# Reshaping a nanobody against a flavodoxin-like domain

The site on this flavodoxin-like domain-containing protein from Bacteroidia poses a mixed chemical problem. Leucines, isoleucines and tyrosines from its loops and helices lie beside acidic side chains and exposed backbone. A binder has to cover the greasy surface without stripping water from polar groups and leaving them unpaired.

Target sequence: MGEITSKTAIIFATNYGTTEKVAEYLAENIVRSKPSIFNVKDVSEIDLSKFDTVILGGSVYLGDIQKEMSDFCAKYTKELLEKKLGLFLCGIEPEMVRQDEELKMAYPKALYNHAQATAFVGGEIHMELLNPSQKFITQTLLGIKTSSSFLQYDLIDIFICQMELNDSKCNICD

Starting nanobody: QVQLVESGGGLVQAEGSLRLSCLVSGDVLPGAVVGWYRQAPGKQREFVARIAFDGTIEYADSVRGRFTISKDNSKKTLYLQMGSLQPEDTAVYYCRLDVFISYWGQGTQVTVSS

Backbone model:
């Protein structure tokens, strides 16, 4: 443990794979220690005592953040309040004020206020994963006809910087 | 341009019943996740009931067994049948529709007197 000054867990919930993609990007770009990645749906118990840094992420494509993530936050609130905590959210809401509201609603208030960094990082629409009714609505209501990515990697990099997990991300203009 | 218009709220005595309706503009109801939320004075908006796009129905524990959510795609209407109402159910009830972006109605007031 003397050689590893921090251990990071990335815990995510995903419906279409985008939140997993973000978690993988985070893992590739955190340099202080090699993070452990957990899909919250695949683990019944996590020993948080092994980690001093925790990053949580989910999405709001289908209403609220995934129930599994909400349940995880409720179960581990006390432990998470003792960690260096980052919170991110995937979604395609275009208005910044509404993005902030969704982020605040997605996580318990105590965790949101405790977090060292929070980010709404954008999202993706994968047309091949939609049923015919969803395709119709996406095309006619949102004007999106093909699979599209609205992920904001510069915002993810800023998040990594704010979490103090890779100093090279703090100077993205260079 | 999705619009959601709630109706059917009002004043009712404890143990009474109400049926809320939410008229949804456009042909979006079959492909969206739809539900009801409520907000009591001084409290955060909370989940009440939802129909997922696969047809799975979910209820908050506080209303399970007393409330029934349903929809009629041909009438473009989402419903909430509320039975055995208690004063704690007093709130503004909101219809919500999700298809990657969330759409909300204006809300309808439900007041349960003792």
């Amino acid at each position: 443990m003397g050689e590893i000054t921090s251990k990071t867990a990335i815990i995510f919930a995903t419906n279409y794979g985008t939140t997993e993609k973000v978690a993988e990007y985070l893992a590739e770009n955190i340099v202080r220690s090699k993070p452990s990645i957990f899909n919250v749906k695949d683990v019944s118990e996590i020993d948080l005592s092994k980690f001093d840094t925790v990053i949580l992420g989910g999405s709001v494509y289908l209403g609220d953040i995934q129930k599994e993530m909400s349940d995880f936050c409720a179960k581990y609130t006390k432990e998470l309040l003792e960690k260096k905590l980052g919170l991110f959210l995937c979604g395609i809401e275009p208005e910044m004020v509404r993005q902030d509201e969704e982020l605040k609603m997605a996580y318990p208030k105590a965790l949101y206020n405790h977090a060292q960094a929070t980010a709404f990082v954008g999202g993706e629409i994968h047309m091949e994963l939609l049923n015919p009714s969803q395709k119709f609505i996406t095309q006619t209501l949102l004007g999106i006809k093909t699979s599209s990515s609205f992920l904001q990697y510069d915002l993810i990099d800023i998040f990594i910087c704010q979490m103090e997990l890779n100093d090279s991300k703090c100077n993205i203009c260079d | 341009q999705v619009q959601l218009v709630e109706s059917g709220g009002g004043l009712v005595q404890a143990e009474g019943s109400l049926r809320l309706s939410c008229l949804v503009s456009g042909d979006v109801l079959p492909g969206a996740v739809v539900g009801w939320y409520r907000q009591a004075p001084g409290k955060q908006r909370e989940f009440v009931a939802r129909i997922a796009f696969d047809g799975t129905i979910e209820y908050a524990d506080s209303v399970r067994g007393r409330f029934t959510i349903s929809k009629d795609n041909s009438k473009k209407t989402l419903y909430l049948q509320m039975g055995s109402l208690q004063p704690e159910d007093t709130a503004v009830y909101y219809c919500r529709l999700d298809v990657f972006i969330s759409y909300w109605g204006q809300g309808t007031q439900v007041t349960v007197s003792s």

The structures were computed, and every verdict on binding is a prediction from the modelled interface, not a measurement. Numbering is sequential along each chain and follows no antibody scheme. Residues belong to the nanobody unless marked as the target's.

At the start, Phe100 in CDR3 lay among the target's Tyr61, Ile92, Ile125, Leu130 and Leu142, flanked by its own neighbours Val99 and Ile101. Arg50 and Arg96 formed salt bridges with target Asp64, to which Tyr37 made a hydrogen bond. Each step was built on the best design so far, called the reference, and compared with it.

## Step 1: Ala32 to Phe, Val33 to Ile, Arg50 to His

Predicted affinity after these changes fell far below that of the starting design, which remained the reference. In CDR1, Ala32 had grazed target Ile137 and Val33 had rested on target Leu62, while Arg50 in CDR2 had paired with target Asp64.

The variant could not be placed reliably, so its contacts are unknown. Histidine is shorter than arginine and mostly neutral, which probably cost the salt bridge, but the added bulk in CDR1 may also have hurt.

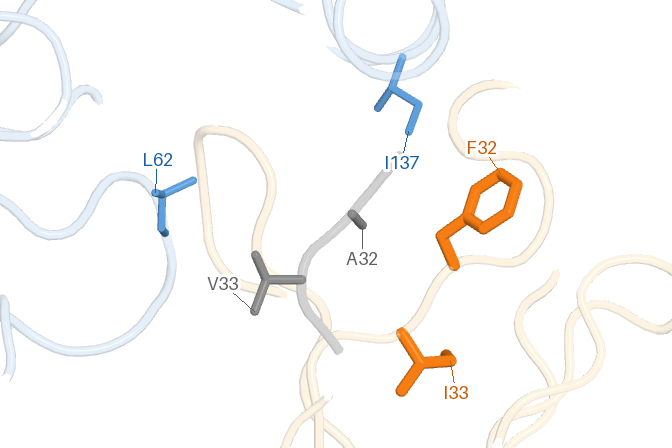
Ala32 to Phe and Val33 to Ile overlaid on the earlier pose, with old side chains in gray, new ones in orange, and target Leu62 and Ile137 in blue. In every panel, a dashed line is a polar contact in that particular model; the text goes by what most predictions agree on, which may be fewer bonds.

## Step 2: Val28 to Glu, Asp98 to Ser

The binder bearing this pair was predicted to stick better than the reference, and both changes were carried forward. Val28 in CDR1 had touched target Ile137 and Leu141, and glutamate kept only the former. Asp98 in CDR3 had pressed against target Leu62 and Gly63, whereas serine only brushed the glycine.

The gains appeared elsewhere: Tyr37 and Trp104 met target Met105, and Arg96 formed a salt bridge with target Glu102. Removing a carboxylate from beside an acidic loop plausibly eased the approach, although neither change was tested alone.

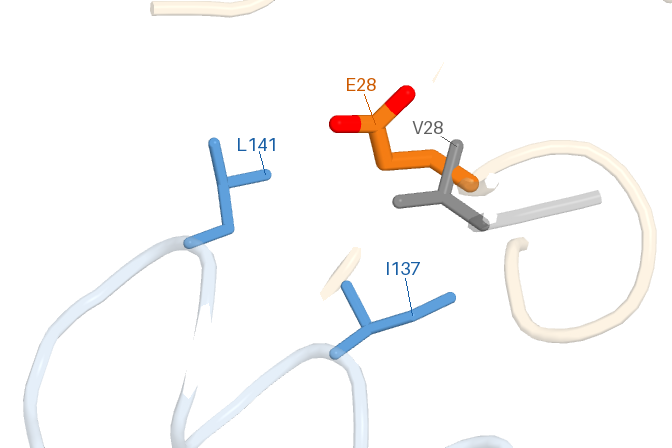
Val28 to Glu beside target Ile137 and Leu141.

## Step 3: Phe100 to Ser, Tyr103 to Pro

This mutant was expected to bind far less avidly than the reference and was discarded. The ring of Phe100 had occupied a pocket lined by target Tyr16, Tyr61, Ile92, Ile125, Leu130 and Leu142, and its backbone had hydrogen-bonded to that of target Tyr61. Further along CDR3, Tyr103 had covered target Leu141.

No trustworthy complex emerged. A small polar serine would leave the pocket largely empty, and proline could distort the loop.

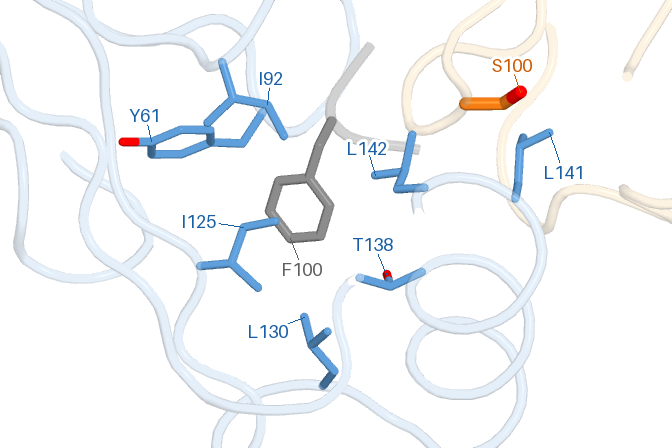
Phe100 to Ser overlaid on the earlier pose, among target residues including Tyr61, Ile92 and Leu142.

## Step 4: Ser98 to Thr, Phe100 to Met, Ile101 to Lys

Computed affinity dropped steeply after these CDR3 changes, and the reference stood. Ser98 had made little contact, but Phe100 had filled the pocket and Ile101 had lain against target Ile92, Glu93 and Leu142.

The new arrangement was uncertain. Methionine is hydrophobic but lacks a rigid, flat ring. Lysine might seem suited to target Glu93, yet it would also bring charge against nonpolar neighbours. Either could account for the loss.

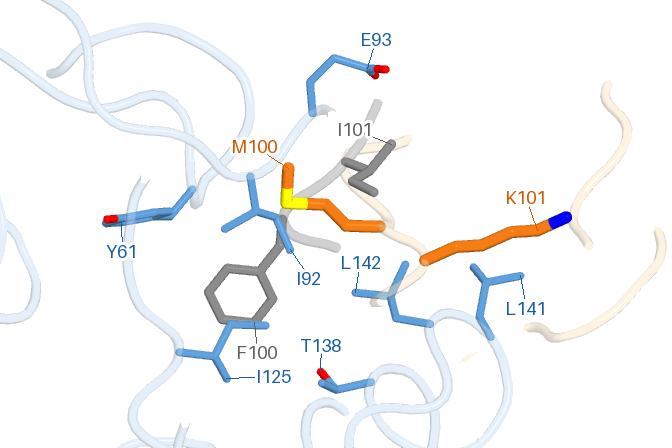
Phe100 to Met and Ile101 to Lys superimposed on the earlier pose, near target Tyr61, Ile92, Glu93 and Leu142.

## Step 5: Glu28 to Pro, Phe100 to Gly

With these changes, the binder was predicted to stick far worse than the reference, so neither was kept. Glu28 had leaned on target Ile137, a modest contact beside those of Phe100.

Modelling gave no dependable pose. Glycine removes the pocket-filling side chain altogether and loosens the backbone, which seems the likelier cause, though proline may have bent CDR1 as well.

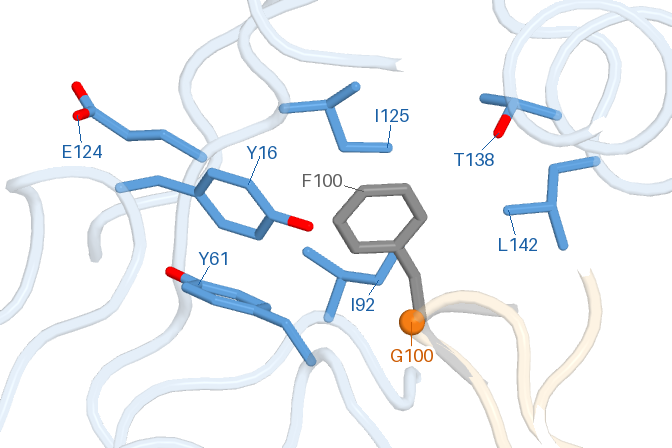
Phe100 to Gly on the earlier pose, with target residues including Tyr16, Tyr61, Ile92 and Ile125.

## Step 6: Arg50 to His, Phe100 to Val, Tyr103 to Ile

The triple mutant was expected to bind much less avidly than the reference and was dropped. It altered the salt bridge partner of target Asp64, the ring in the pocket and the cover over target Leu141 all at once, and its own contacts could not be established.

Valine and isoleucine are greasy, but they branch close to the backbone and reach less far than aromatic rings. Hydrophobicity without reach may not be enough here, although the lost arginine confounds that reading.

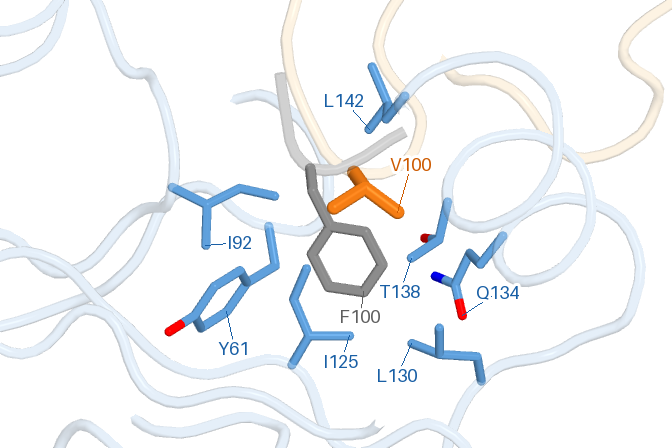
Phe100 to Val amid target Tyr61, Ile92, Ile125, Leu130 and Leu142.

## Step 7: Glu28 to Val, Gly31 to Phe, Asp54 to Gly

Predicted affinity decreased relative to the reference, which was retained. Valine at position 28 touched target Ile137, as glutamate had. Gly31 in CDR1 had skimmed target Ser133, Gln134 and Ile137, and phenylalanine settled against the serine and isoleucine. Position 54 in CDR2 made no lasting contact in either form.

These contacts do not explain the decline. They do show that a design can gain packing at one position and still fare worse overall.

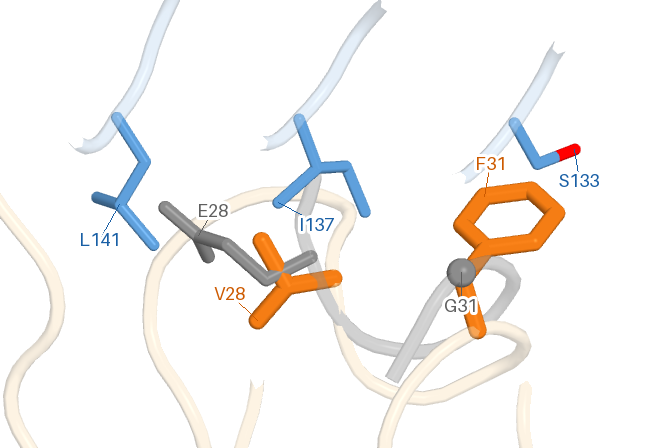
Gly31 to Phe and Glu28 to Val beside target Ser133, Ile137 and Leu141.

## Step 8: Gly31 to Phe, Ser102 to Ile

The binder carrying these two was computed to stick much worse than the reference and was set aside. Both original residues were small and only just reached the target, Gly31 at the helix bearing target Ile137, and Ser102 in CDR3 near target Arg98 and Glu102.

With no reliable pose, the cause can only be inferred. Isoleucine would suit those charged neighbours poorly, and phenylalanine may be too large for position 31.

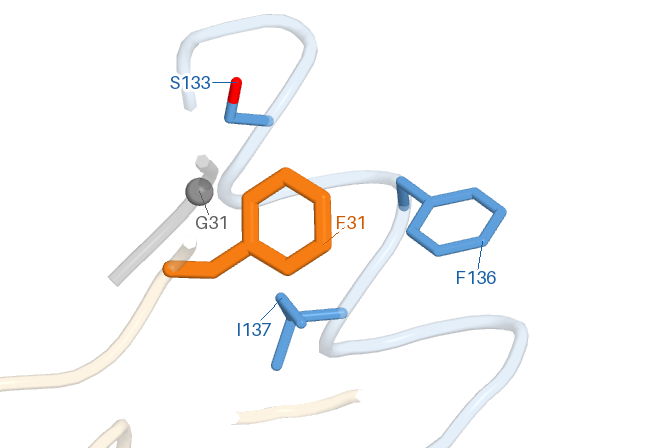
Gly31 to Phe next to target Ser133, Phe136 and Ile137.

## Step 9: Ile101 to Tyr, Ser102 to Trp, Tyr103 to Phe

This mutant was predicted to bind far less avidly, leaving the reference unchanged. Ile101 had fitted against target Ile92, Glu93 and Leu142, Ser102 had sat at the charged rim, and Tyr103 had rested on target Leu141.

The variant found no convincing position. Two larger aromatic side chains in a row may have crowded CDR3, whereas the change at 103 removed only a hydroxyl.

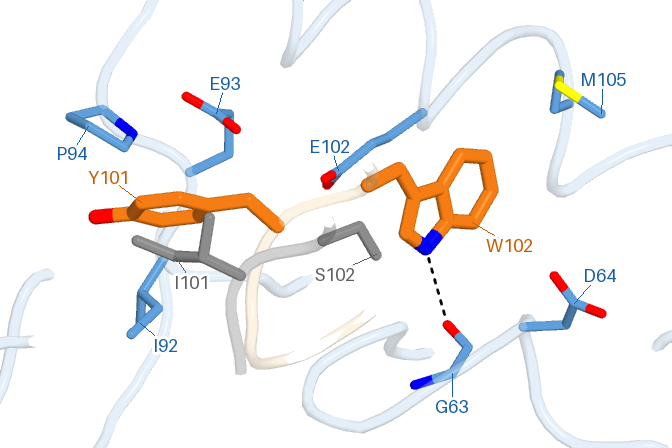
Ile101 to Tyr and Ser102 to Trp, with target residues including Ile92, Glu93, Pro94 and Glu102.

## Step 10: Phe53 to Leu, Val99 to Phe, Phe100 to Trp

Modelled affinity increased, and this variant became the reference. Trp100 kept the pocket contacts of phenylalanine and the backbone hydrogen bond to target Tyr61, and added both packing and a hydrogen bond with target Thr138. An indole offers a broader ring and an NH donor, a reasonable match for a greasy pocket with a hydroxyl in its wall.

Val99 had reached only target Ile137, while Phe99 also spread over target Leu62, Leu130 and Gln134. In CDR2, Leu53 held target Leu62 but gave up target Gln134. Elsewhere, Ser98 gained contact with target Leu62, and Arg96 lost its bridge to target Glu102. The new rings are a plausible source of the gain, but no change was isolated.

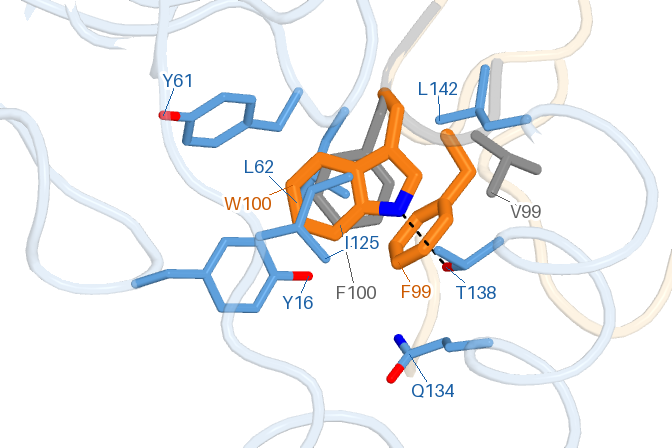
Phe100 to Trp and Val99 to Phe among target Tyr61, Leu62, Gln134 and Thr138.

## Step 11: Phe99 to Tyr, Trp100 to Glu, Tyr103 to Met

The binder bearing these changes was predicted to stick far worse than the reference and was not kept. Phe99 and Trp100 had covered much of the nonpolar surface, with Tyr103 alongside on target Leu141.

No credible complex was obtained. Glutamate at 100 would put a charge into a hydrophobic pocket, probably at a heavy cost in lost hydration. The other two changes cannot be judged separately.

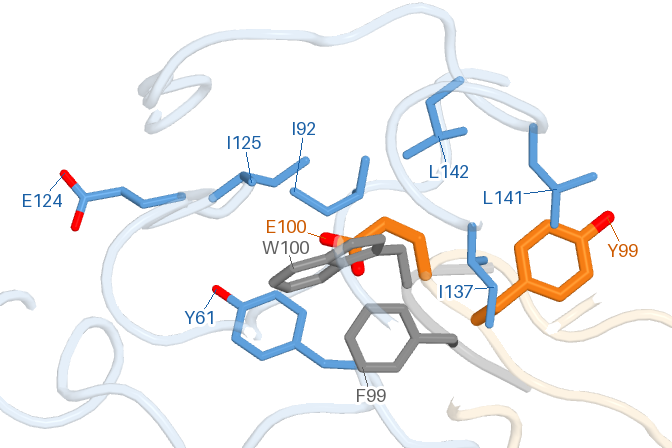
Trp100 to Glu and Phe99 to Tyr overlaid on the earlier pose, near target Tyr61, Ile92, Ile125 and Ile137.

## Step 12: Arg96 to Asn, Phe99 to Lys

The double mutant was expected to bind far less avidly than the reference and was rejected. Arg96 in CDR3 had lain over target Gly63 and paired with target Asp64, while Phe99 had spanned target Leu62, Leu130, Gln134 and Ile137.

The new pose was too uncertain to read. Asparagine lacks the charge and length for that salt bridge, and lysine would bring charge to a mostly nonpolar patch, so both may have contributed.

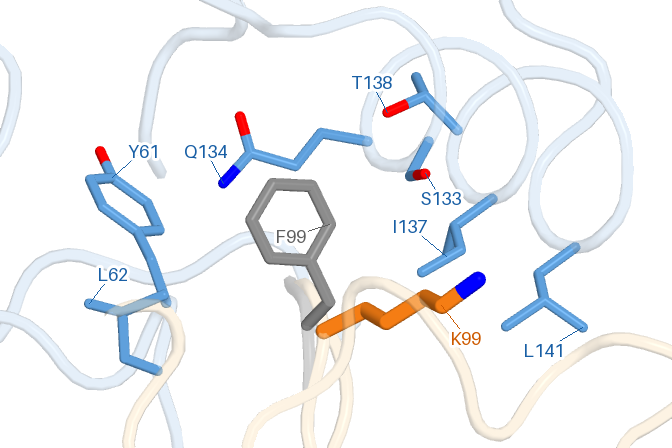
Phe99 to Lys superimposed on the earlier pose, beside target Leu62, Gln134, Ile137 and Thr138.

## Step 13: Gly31 to Val, Tyr103 to Phe

Predicted affinity rose above that of the reference, and both changes were carried forward. Val31 sat against target Ser133, Gln134 and Ile137, which glycine had only skimmed. Phe103 stayed on target Leu141, so that contact did not need the tyrosine hydroxyl.

Phe99 gained target Thr138 while losing target Leu62 and Leu130, and framework Val2 left target Leu141. A compact side chain at 31 may fill the gap beside the helix more comfortably than phenylalanine did, though the two changes share the credit.

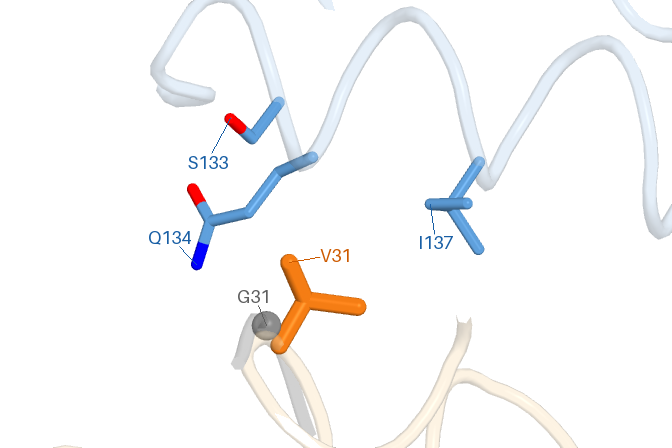
Gly31 to Val with target Ser133, Gln134 and Ile137.

## Step 14: Glu58 to Asp, Ile101 to Phe

This binder was computed to stick worse than the reference, which stayed in place. Glu58 in CDR2 had touched target Lys67, and the shorter aspartate made no steady contact. Phe101 kept the isoleucine's contacts with target Ile92 and Glu93 and added target Pro94, Leu141 and Leu142.

However, Tyr37 lost its packing against target Asp64 and Met105. The larger ring may have shifted the binder, or shortening residue 58 may have cost more than the ring gained.

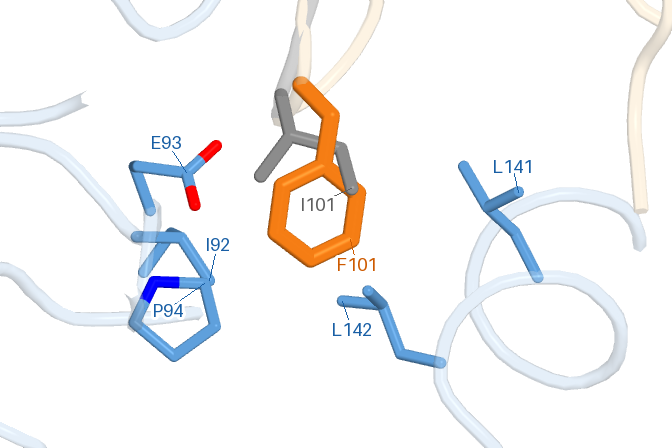
Ile101 to Phe among target Ile92, Glu93, Pro94, Leu141 and Leu142.

## Step 15: Glu28 to Asp, Arg96 to Leu

The mutant was predicted to bind far less avidly than the reference and was discarded. Glu28 had only brushed target Ile137 and Leu141, and aspartate lost even that. Leu96 merely grazed target Leu62 and Gly63, and the arginine's salt bridge to target Asp64 was gone.

Val31 also lost target Ser133 and Ile137, and Tyr37 lost target Met105. Arg45 picked up that methionine and Ser98 hydrogen-bonded to the backbone of target Gly63, evidently without compensating. Together with step 12, this suggests that the charge at 96 matters.

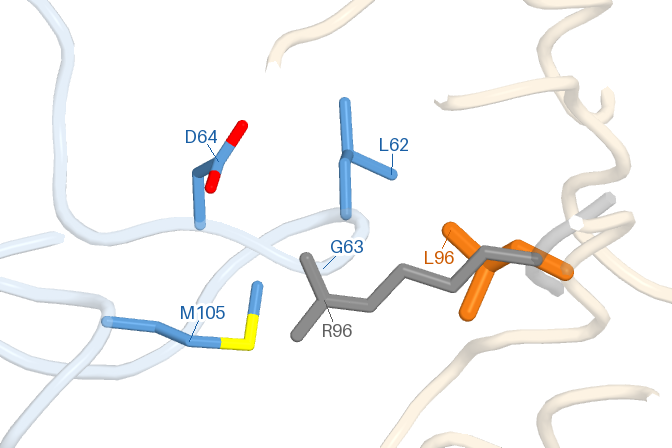
Arg96 to Leu near target Leu62, Gly63, Asp64 and Met105.

## The resulting design

The best design was that of step 13, predicted to bind far better than the start, with a confidently modelled interface. It carried Val28 to Glu, Gly31 to Val, Phe53 to Leu, Asp98 to Ser, Val99 to Phe, Phe100 to Trp and Tyr103 to Phe.

Final nanobody: QVQLVESGGGLVQAEGSLRLSCLVSGDELPVAVVGWYRQAPGKQREFVARIALDGTIEYADSVRGRFTISKDNSKKTLYLQMGSLQPEDTAVYYCRLSFWISFWGQGTQVTVSS

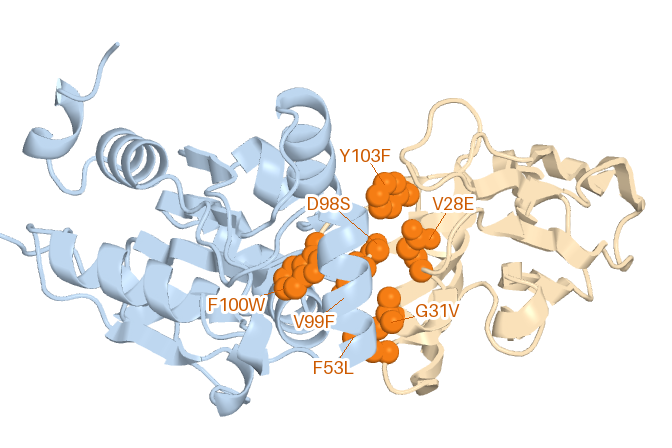
The whole final complex, with the target pale blue, the binder pale orange and side chains that differ from the start as orange spheres.

## What this target wants from a binder

The predictions favor a large aromatic residue at position 100, with tryptophan both filling the pocket and hydrogen-bonding to target Thr138. Around it they favor nonpolar side chains sized to their places: phenylalanine at 99 and valine at 31 against the helix bearing target Ile137, isoleucine at 101, and an aromatic ring at 103 over target Leu141.

On the polar side, they favor keeping Arg50, Arg96 and Tyr37 around target Asp64, with a small neutral residue at 98 and Glu58 reaching target Lys67.

Because changes always came in groups, the cautions are inferences too. The predictions disfavor non-aromatic residues at 100, lysine at 99 or 101, loss of either arginine, and bulky side chains at 31, 101 or 102.